# Side-chain replacements in a minibinder against Immunity protein 41

Target, Immunity protein 41 from Ruminococcus: MDIEEAKLILSDNFNVKGNTLIGIMHEYSRFPKVEFWQAYESIECLAKNKIFSRELAEQVSYCYHNFLKGCLYHFAGGDEYSLDDMPDNFDAYIERLEYIQLYFFRGFDKELDDDMFELERYG

Starting minibinder: SYEEMLEALIDLFIKFKEKGNQKGVDLAARGLDELFESLDESGFEFDFDVEEYYNIYMKYKNQ

Computed backbone of the complex, before any changes:
């Protein structure tokens, strides 16, 4: 994934387009694993290349915040909002997104190692 | 916007506290803690009072 592709994915997600992580969660009420990893990789791409701006930071924060919010509504609503295909290990997805967001904001000295996570990449 | 994100998570945090749903409380707090840390790390200036939102959050957290 190149930088311009990563920016487009995050921008589309910020605009709630129907083929994005947040777009699918909002419009189709489904937990979209493929689009989760697409968003994850886009944030990872920006972090690895040390690409940072206020606009991108807001889009990254939006991604994490609304992903978390969707999970919260799934629990809080009980019956008003429920995500199809919600994995039992959704906490592990939250952990992945948390760390990649922190990497983006802080610019860790080295890339995050996939082995540090319980959730396997593309799992 | 960051202000809308803060408002939404704080509202959810309060809602879960009122319902006694500890899992919801913990998850909302996790999101709020991460968001406030990100804002602090960013060094961005805002047209709203971030500290006011933090004080509201802490008020309910300590209940």
């Amino acid at each position: 994934m190149d930088i311009e592709e990563a920016k487009l994915i995050l921008s589309d997600n910020f605009n709630v387009k129907g083929n994005t992580l947040i777009g699918i969660m909002h419009e189709y009420s489904r937990f979209p694993k493929v689009e989760f990893w697409q968003a994850y990789e886009s944030i990872e791409c920006l972090a690895k290349n040390k690409i940072f701006s206020r606009e991108l930071a807001e889009q990254v924060s939006y991604c994490y915040h609304n992903f978390l919010k969707g999970c919260l509504y799934h629990f809080a609503g009980g019956d008003e909002y429920s995500l199809d295909d919600m994995p039992d290990n959704f906490d592990a997805y939250i952990e992945r997104l948390e760390y990649i967001q922190l990497y983006f904001f802080r610019g860790f000295d080295k890339e995050l190692d996939d082995d540090m996570f319980e959730l396997e990449r593309y799992g | 916007s960051y202000e809308e994100m803060l408002e939404a998570l704080i509202d959810l945090f309060i809602k879960f506290k009122e319902k006694g749903n500890q899992k919801g409380v913990d998850l909302a707090a996790r999101g709020l803690d991460e968001l406030f840390e990100s804002l602090d790390e960013s060094g961005f200036e805002f047209d709203f009072d971030v500290e006011e939102y933090y004080n509201i959050y802490m008020k309910y957290k300590n209940q």

All structures and outcomes below are model-based predictions, untested by experiment.

Trial 1. With M5Q, the binder was predicted to hold the target less firmly than the starting design, which remained the reference. M5, in the binder's first helix, had rested against target residues S61, Y62 and H65. Glutamine hydrogen-bonded to S61 and H65 but gave up Y62, while binder S1 and Y2 each lost a hydrogen bond. The new polar contacts apparently did not repay the loss of methionine's nonpolar packing.

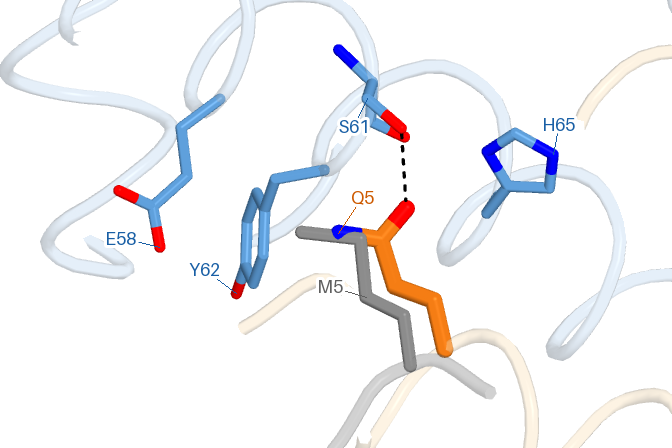
M5Q is shown with the old side chain in gray, the new one in orange, and target residues E58, S61, Y62 and H65 in blue. Only one of the repeated predictions is pictured each time, with dashes for its possible hydrogen bonds; the description keeps to bonds found in a majority of the models.

Trial 2. We evaluated A28F. Predicted verdict: a large loss. A28, in the binder's second helix, had only grazed target L72. With phenylalanine there, the binder could not be placed reliably on the target, so there were no new contacts to inspect. The ring was probably too bulky for the available space.

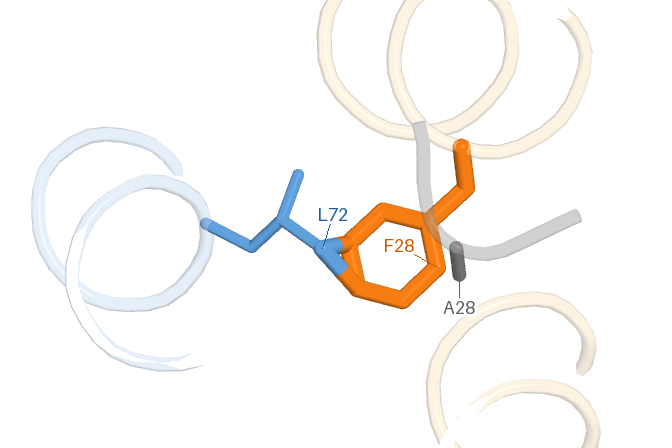
A28F is shown beside target residue L72.

Trial 3. Our calculations indicated that L27F strongly disfavored complex formation. Binder L27, in the second helix, had nestled against target L68 and L72, whereas the variant had no dependable bound arrangement. Both side chains are hydrophobic, which suggests that shape mattered: a flat, rigid ring may not fit where branched leucine did.

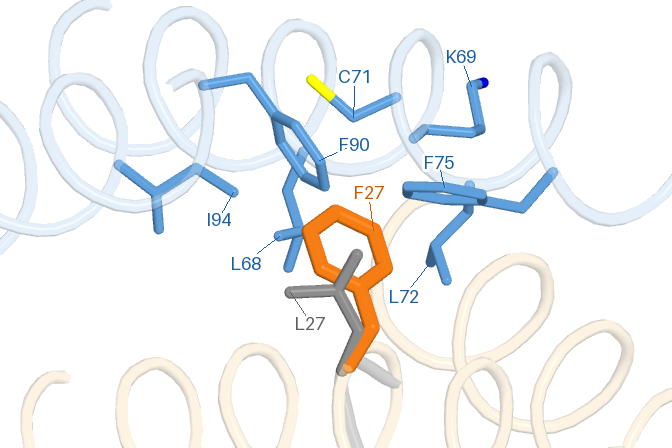
The L27F variant is laid onto the earlier design's pose, with target residues including L68, L72, F75, F90 and I94.

Trial 4. With G31A, the binder was expected to bind far less tightly. G31, in the binder's second helix, had made glancing contact with target Y64 and L68, and adding a methyl group left the binding mode uncertain. Alanine usually suits a helix better than glycine, so the likely problem was a lack of room where the helix approached the target.

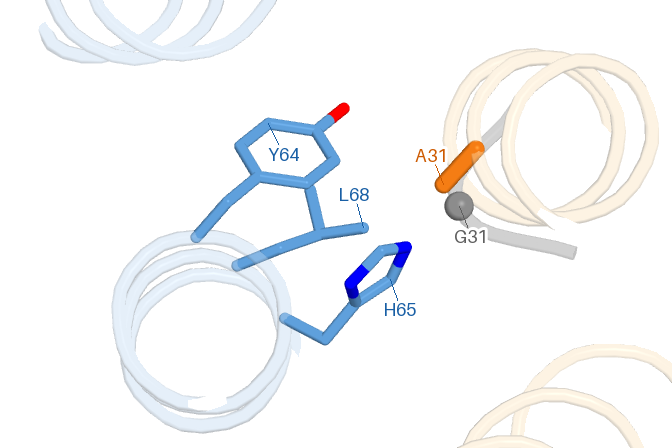
G31A is shown with target residues Y64, H65 and L68.

Trial 5. With L9E, the modelled binder held the target much less firmly. L9, in the binder's first helix, had lain against target H65. Glutamate can pair with histidine in principle, but no convincing complex emerged. Burying a charge where leucine had been may have cost too much, since a carboxylate gives up its surrounding water reluctantly.

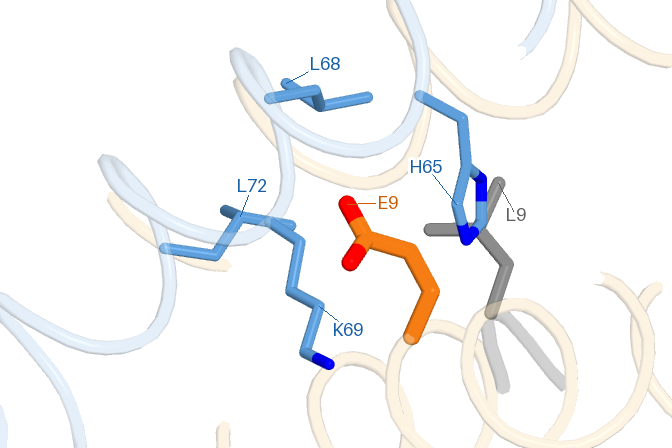
L9E is shown with target residues H65, L68, K69 and L72.

Trial 6. We evaluated G31M. Predicted verdict: a large loss. Binder G31's light contact with target Y64 and L68 again gave way to an unresolved binding mode. Both short alanine and long, flexible methionine fared badly, which strengthened the inference that this spot had no room for a side chain.

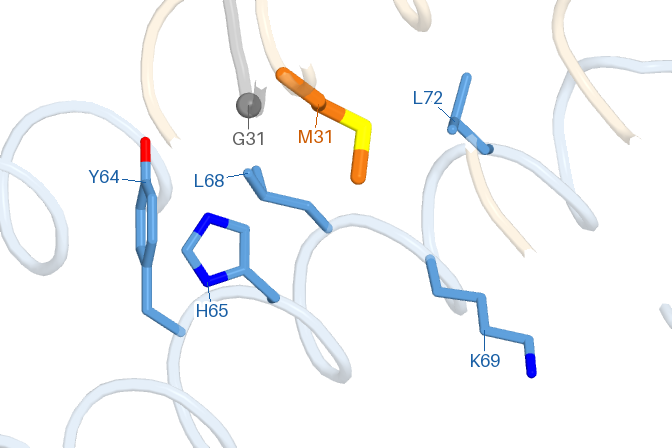
G31M is shown with target residues Y64, H65, L68, K69 and L72.

Trial 7. Our calculations indicated that A28S favored complex formation, and this variant became the reference. Serine, like alanine, only brushed target L72. Elsewhere, binder L9 gained packing with target L68, binder F16 reached target F75, and binder E34 formed a salt bridge with target R106, although other contacts lapsed. Serine presumably fitted where phenylalanine had not, but its own contacts did not explain the gain.

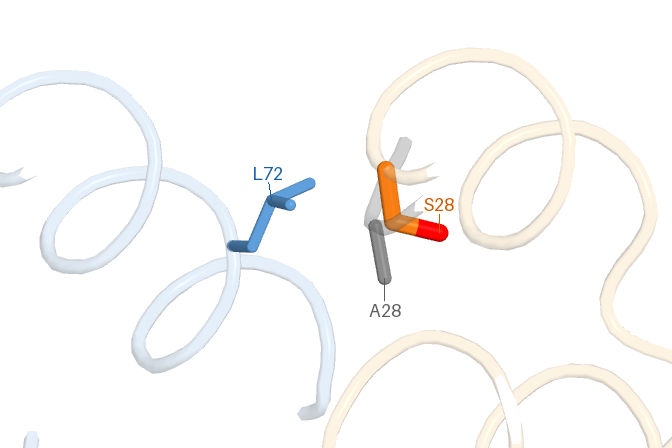
A28S is shown beside target residue L72.

Trial 8. With F44D, the binder was expected to bind more tightly, and the replacement joined A28S in the reference. F44, in the loop after the binder's second helix, had leaned on target F52, R54 and A57. Aspartate exchanged that packing for a salt bridge with R54. Binder M5 and A8 also gained contact with target K69, while binder Y2 let go of target A57 and E58. Charge pairing may suit this loop better than an aromatic ring, though the shifted helix contacts could also have contributed.

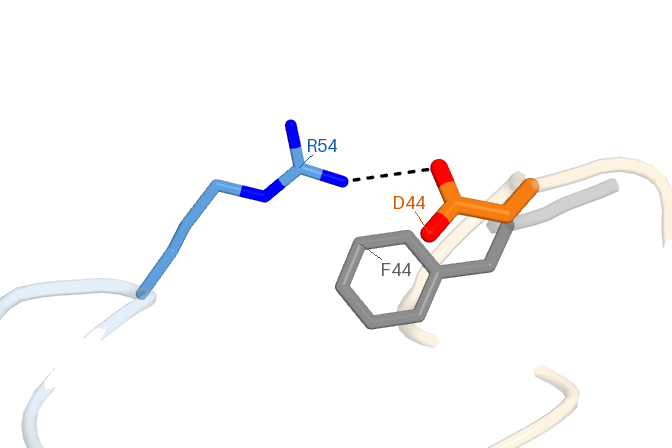
F44D is shown beside target residue R54, with the old binder laid onto the new pose.

Trial 9. With E34Q, the binder was predicted to hold the target more firmly, and the reference became A28S/E34Q/F44D. Just before this replacement, E34 in the binder's second helix had rested against target Y64. Glutamine kept that packing and hydrogen-bonded to target Y64, E98 and Q101, while binder R30 gained a salt bridge with target E95. An amide can donate hydrogen bonds, which a carboxylate cannot, and removing the charge probably also eased repulsion from E98, a close neighbor in the starting complex.

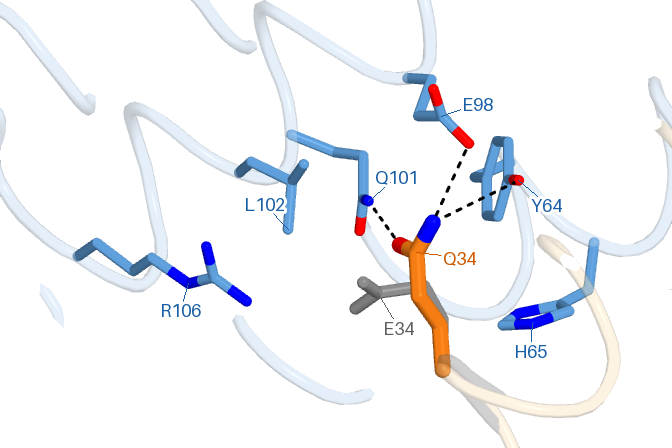
E34Q is shown with target residues Y64, H65, E98, Q101, L102 and R106.

Trial 10. We evaluated A8E. Predicted verdict: a large loss. A8, in the binder's first helix, had sat against target K69. Glutamate formed a salt bridge with that lysine and a hydrogen bond to target H65. Binder Y2 regained contacts, but binder M5 lost target N66 and K69, and binder L12 lost target L72. The longer, charged side chain seems to have displaced packing that was worth more than the new bonds.

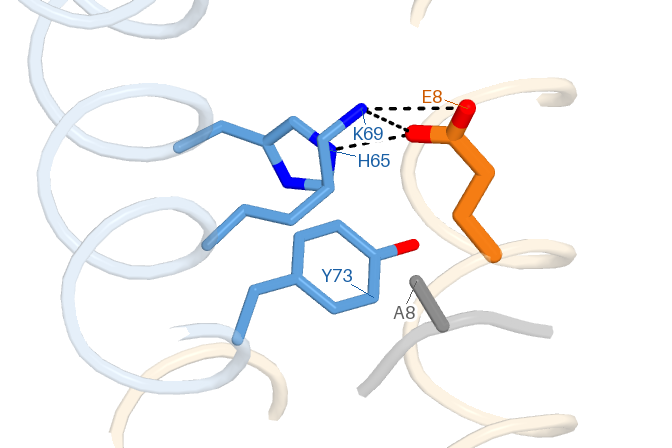
A8E is shown with target residues H65, K69 and Y73.

Trial 11. Our calculations indicated that E18K was roughly neutral toward complex formation, and it was not kept. Neither side chain at this position in the binder's first helix made a lasting contact with the target, which probably explains why reversing the charge mattered so little. The salt bridge from binder R30 to target E95 disappeared without evident cost.

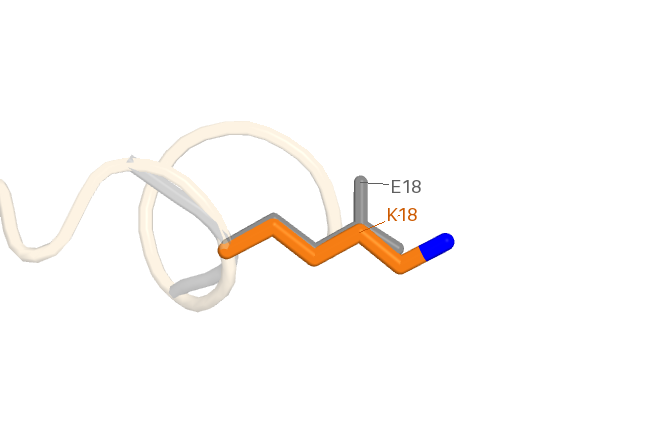
E18K is shown with no target residue close enough to be drawn.

Trial 12. With E37A, the binder was expected to bind about as tightly, so the reference stood. E37, in the binder's second helix, had formed a salt bridge with target R106, whereas alanine made no persistent contact. Binder R30 also lost target E95, while binder L27 gained packing with target F90. Either the salt bridges contributed little, as is common near solvent, or the new packing offset their loss.

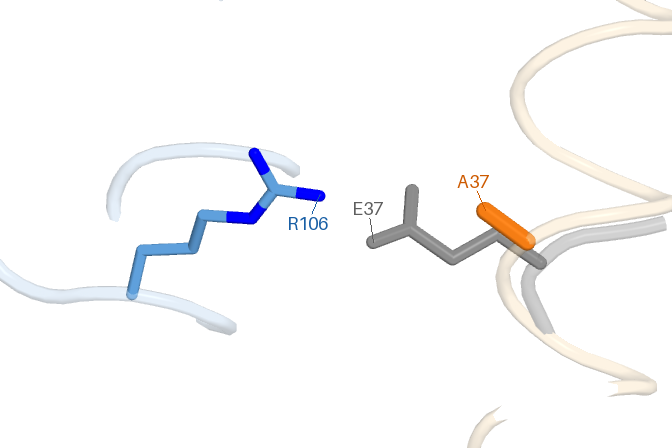
E37A is shown beside target residue R106.

Trial 13. With D49S, the modelled binder held the target about as firmly, and the replacement was not carried forward. Neither aspartate nor serine at this binder loop position engaged the target consistently, and no contacts changed elsewhere. The charge there appeared to matter little to the interface.

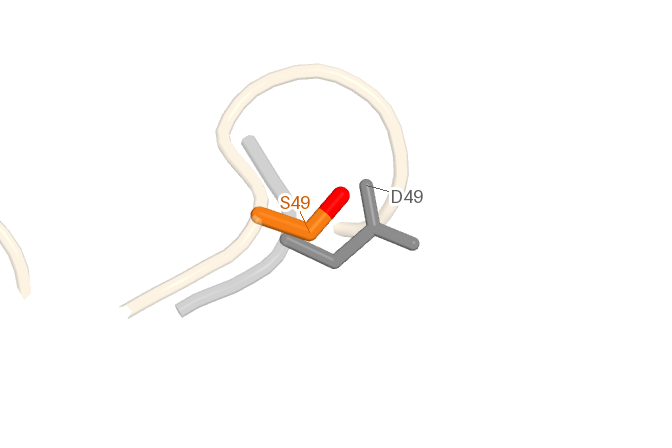
D49S is shown with no target residue near enough to be drawn.

Trial 14. We evaluated L12E. Predicted verdict: a large loss. L12, in the binder's first helix, had pressed against target L72 and Y73. Glutamate stayed against Y73 and hydrogen-bonded to it, but lost L72. Binder M5 and A8 also parted from target K69, despite gains elsewhere for binder Y2 and M5. As with A8E, an added polar bond seemed a poor exchange for nonpolar packing along this helix.

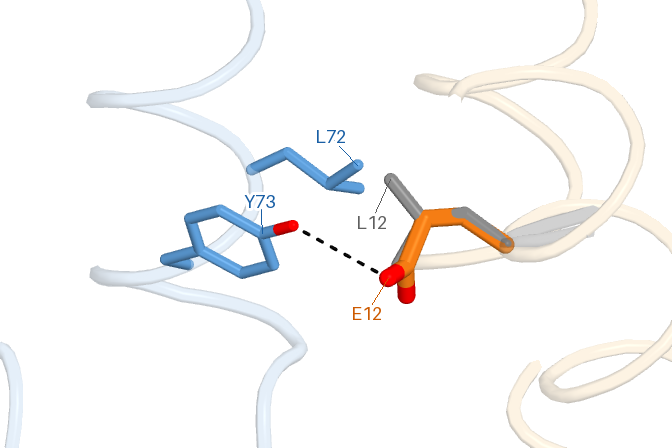
L12E is shown with target residues L72 and Y73, with the old binder laid onto the new pose.

Trial 15. Our calculations indicated that S38V made little difference to complex formation, leaving the reference unchanged. S38, in the binder's second helix, had skimmed target S61, and valine added only a faint touch on target F105. Binder Q34 gained packing with target E98 but lost its hydrogen bond to target Y64. A backbone hydrogen bond appeared between binder S42 and target R54, while binder R30 lost target E95. These changes may have cancelled out.

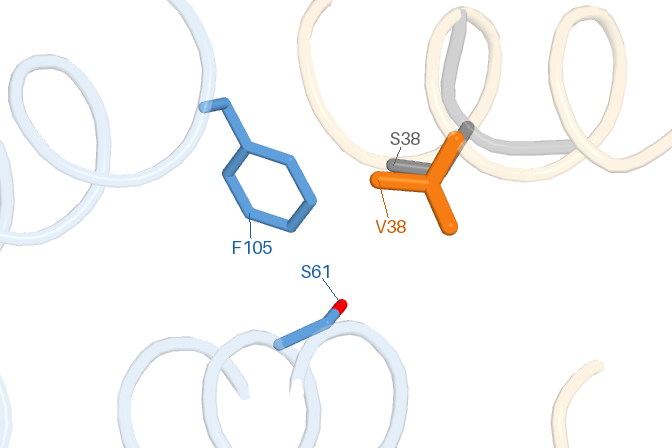
S38V is shown with target residues S61 and F105.

Trial 16. With E41A, the binder was expected to bind about as tightly, and the replacement was not kept. E41, in the binder's second helix, had paired with target R106 in the starting design, but had no stable target contact in the reference. Alanine had none either, so there was apparently little to lose.

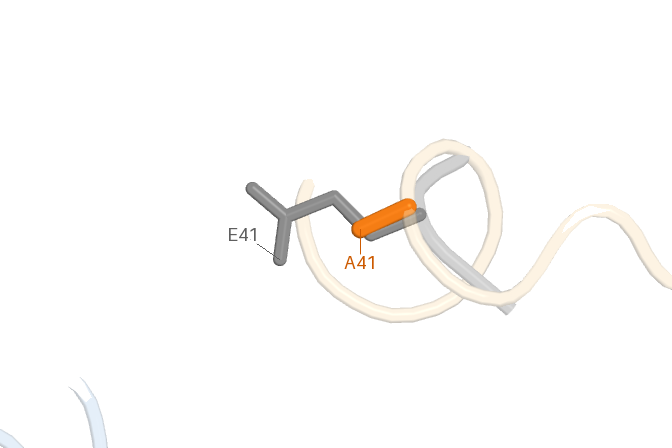
E41A is shown with no target residue close enough to be drawn.

The best design, A28S/E34Q/F44D, was predicted to bind far better than the start, with a confidently modelled interface.

Final sequence: SYEEMLEALIDLFIKFKEKGNQKGVDLSARGLDQLFESLDESGDEFDFDVEEYYNIYMKYKNQ

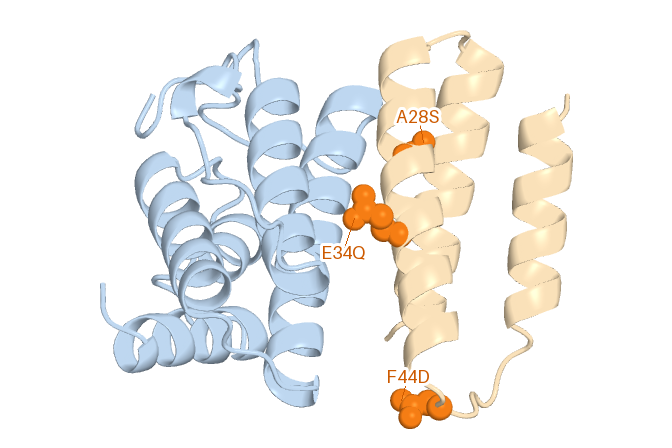
The whole final complex is shown with the target in pale blue, the binder in pale orange, and the side chains changed by A28S/E34Q/F44D as orange spheres.

The predictions favored a nonpolar binder face along the target helix from H65 to A76. In the final design, binder M5, A8, L12, F16, L27 and L35 supplied that face, with L12, F16 and L27 converging on target L72. Beside it, they favored very small binder residues: glycine at 31, whose backbone hydrogen-bonded to target H65, and serine at 28.

Around this core, the predictions favored matched polar groups: a neutral amide at binder position 34 for target Y64, E98 and Q101, and an acidic side chain at binder position 44 for target R54. Binder K23 paired with target D91, and binder R30 with target E95 and E98, though neither position was varied. The replacements tried at binder positions 18, 37, 38, 41 and 49 made little difference. The predictions argued against glutamate at binder positions 8, 9 and 12, glutamine at 5, phenylalanine at 27 or 28, and added bulk at 31. On the first helix's binding face, they consistently preferred the existing nonpolar packing to new hydrogen bonds or salt bridges.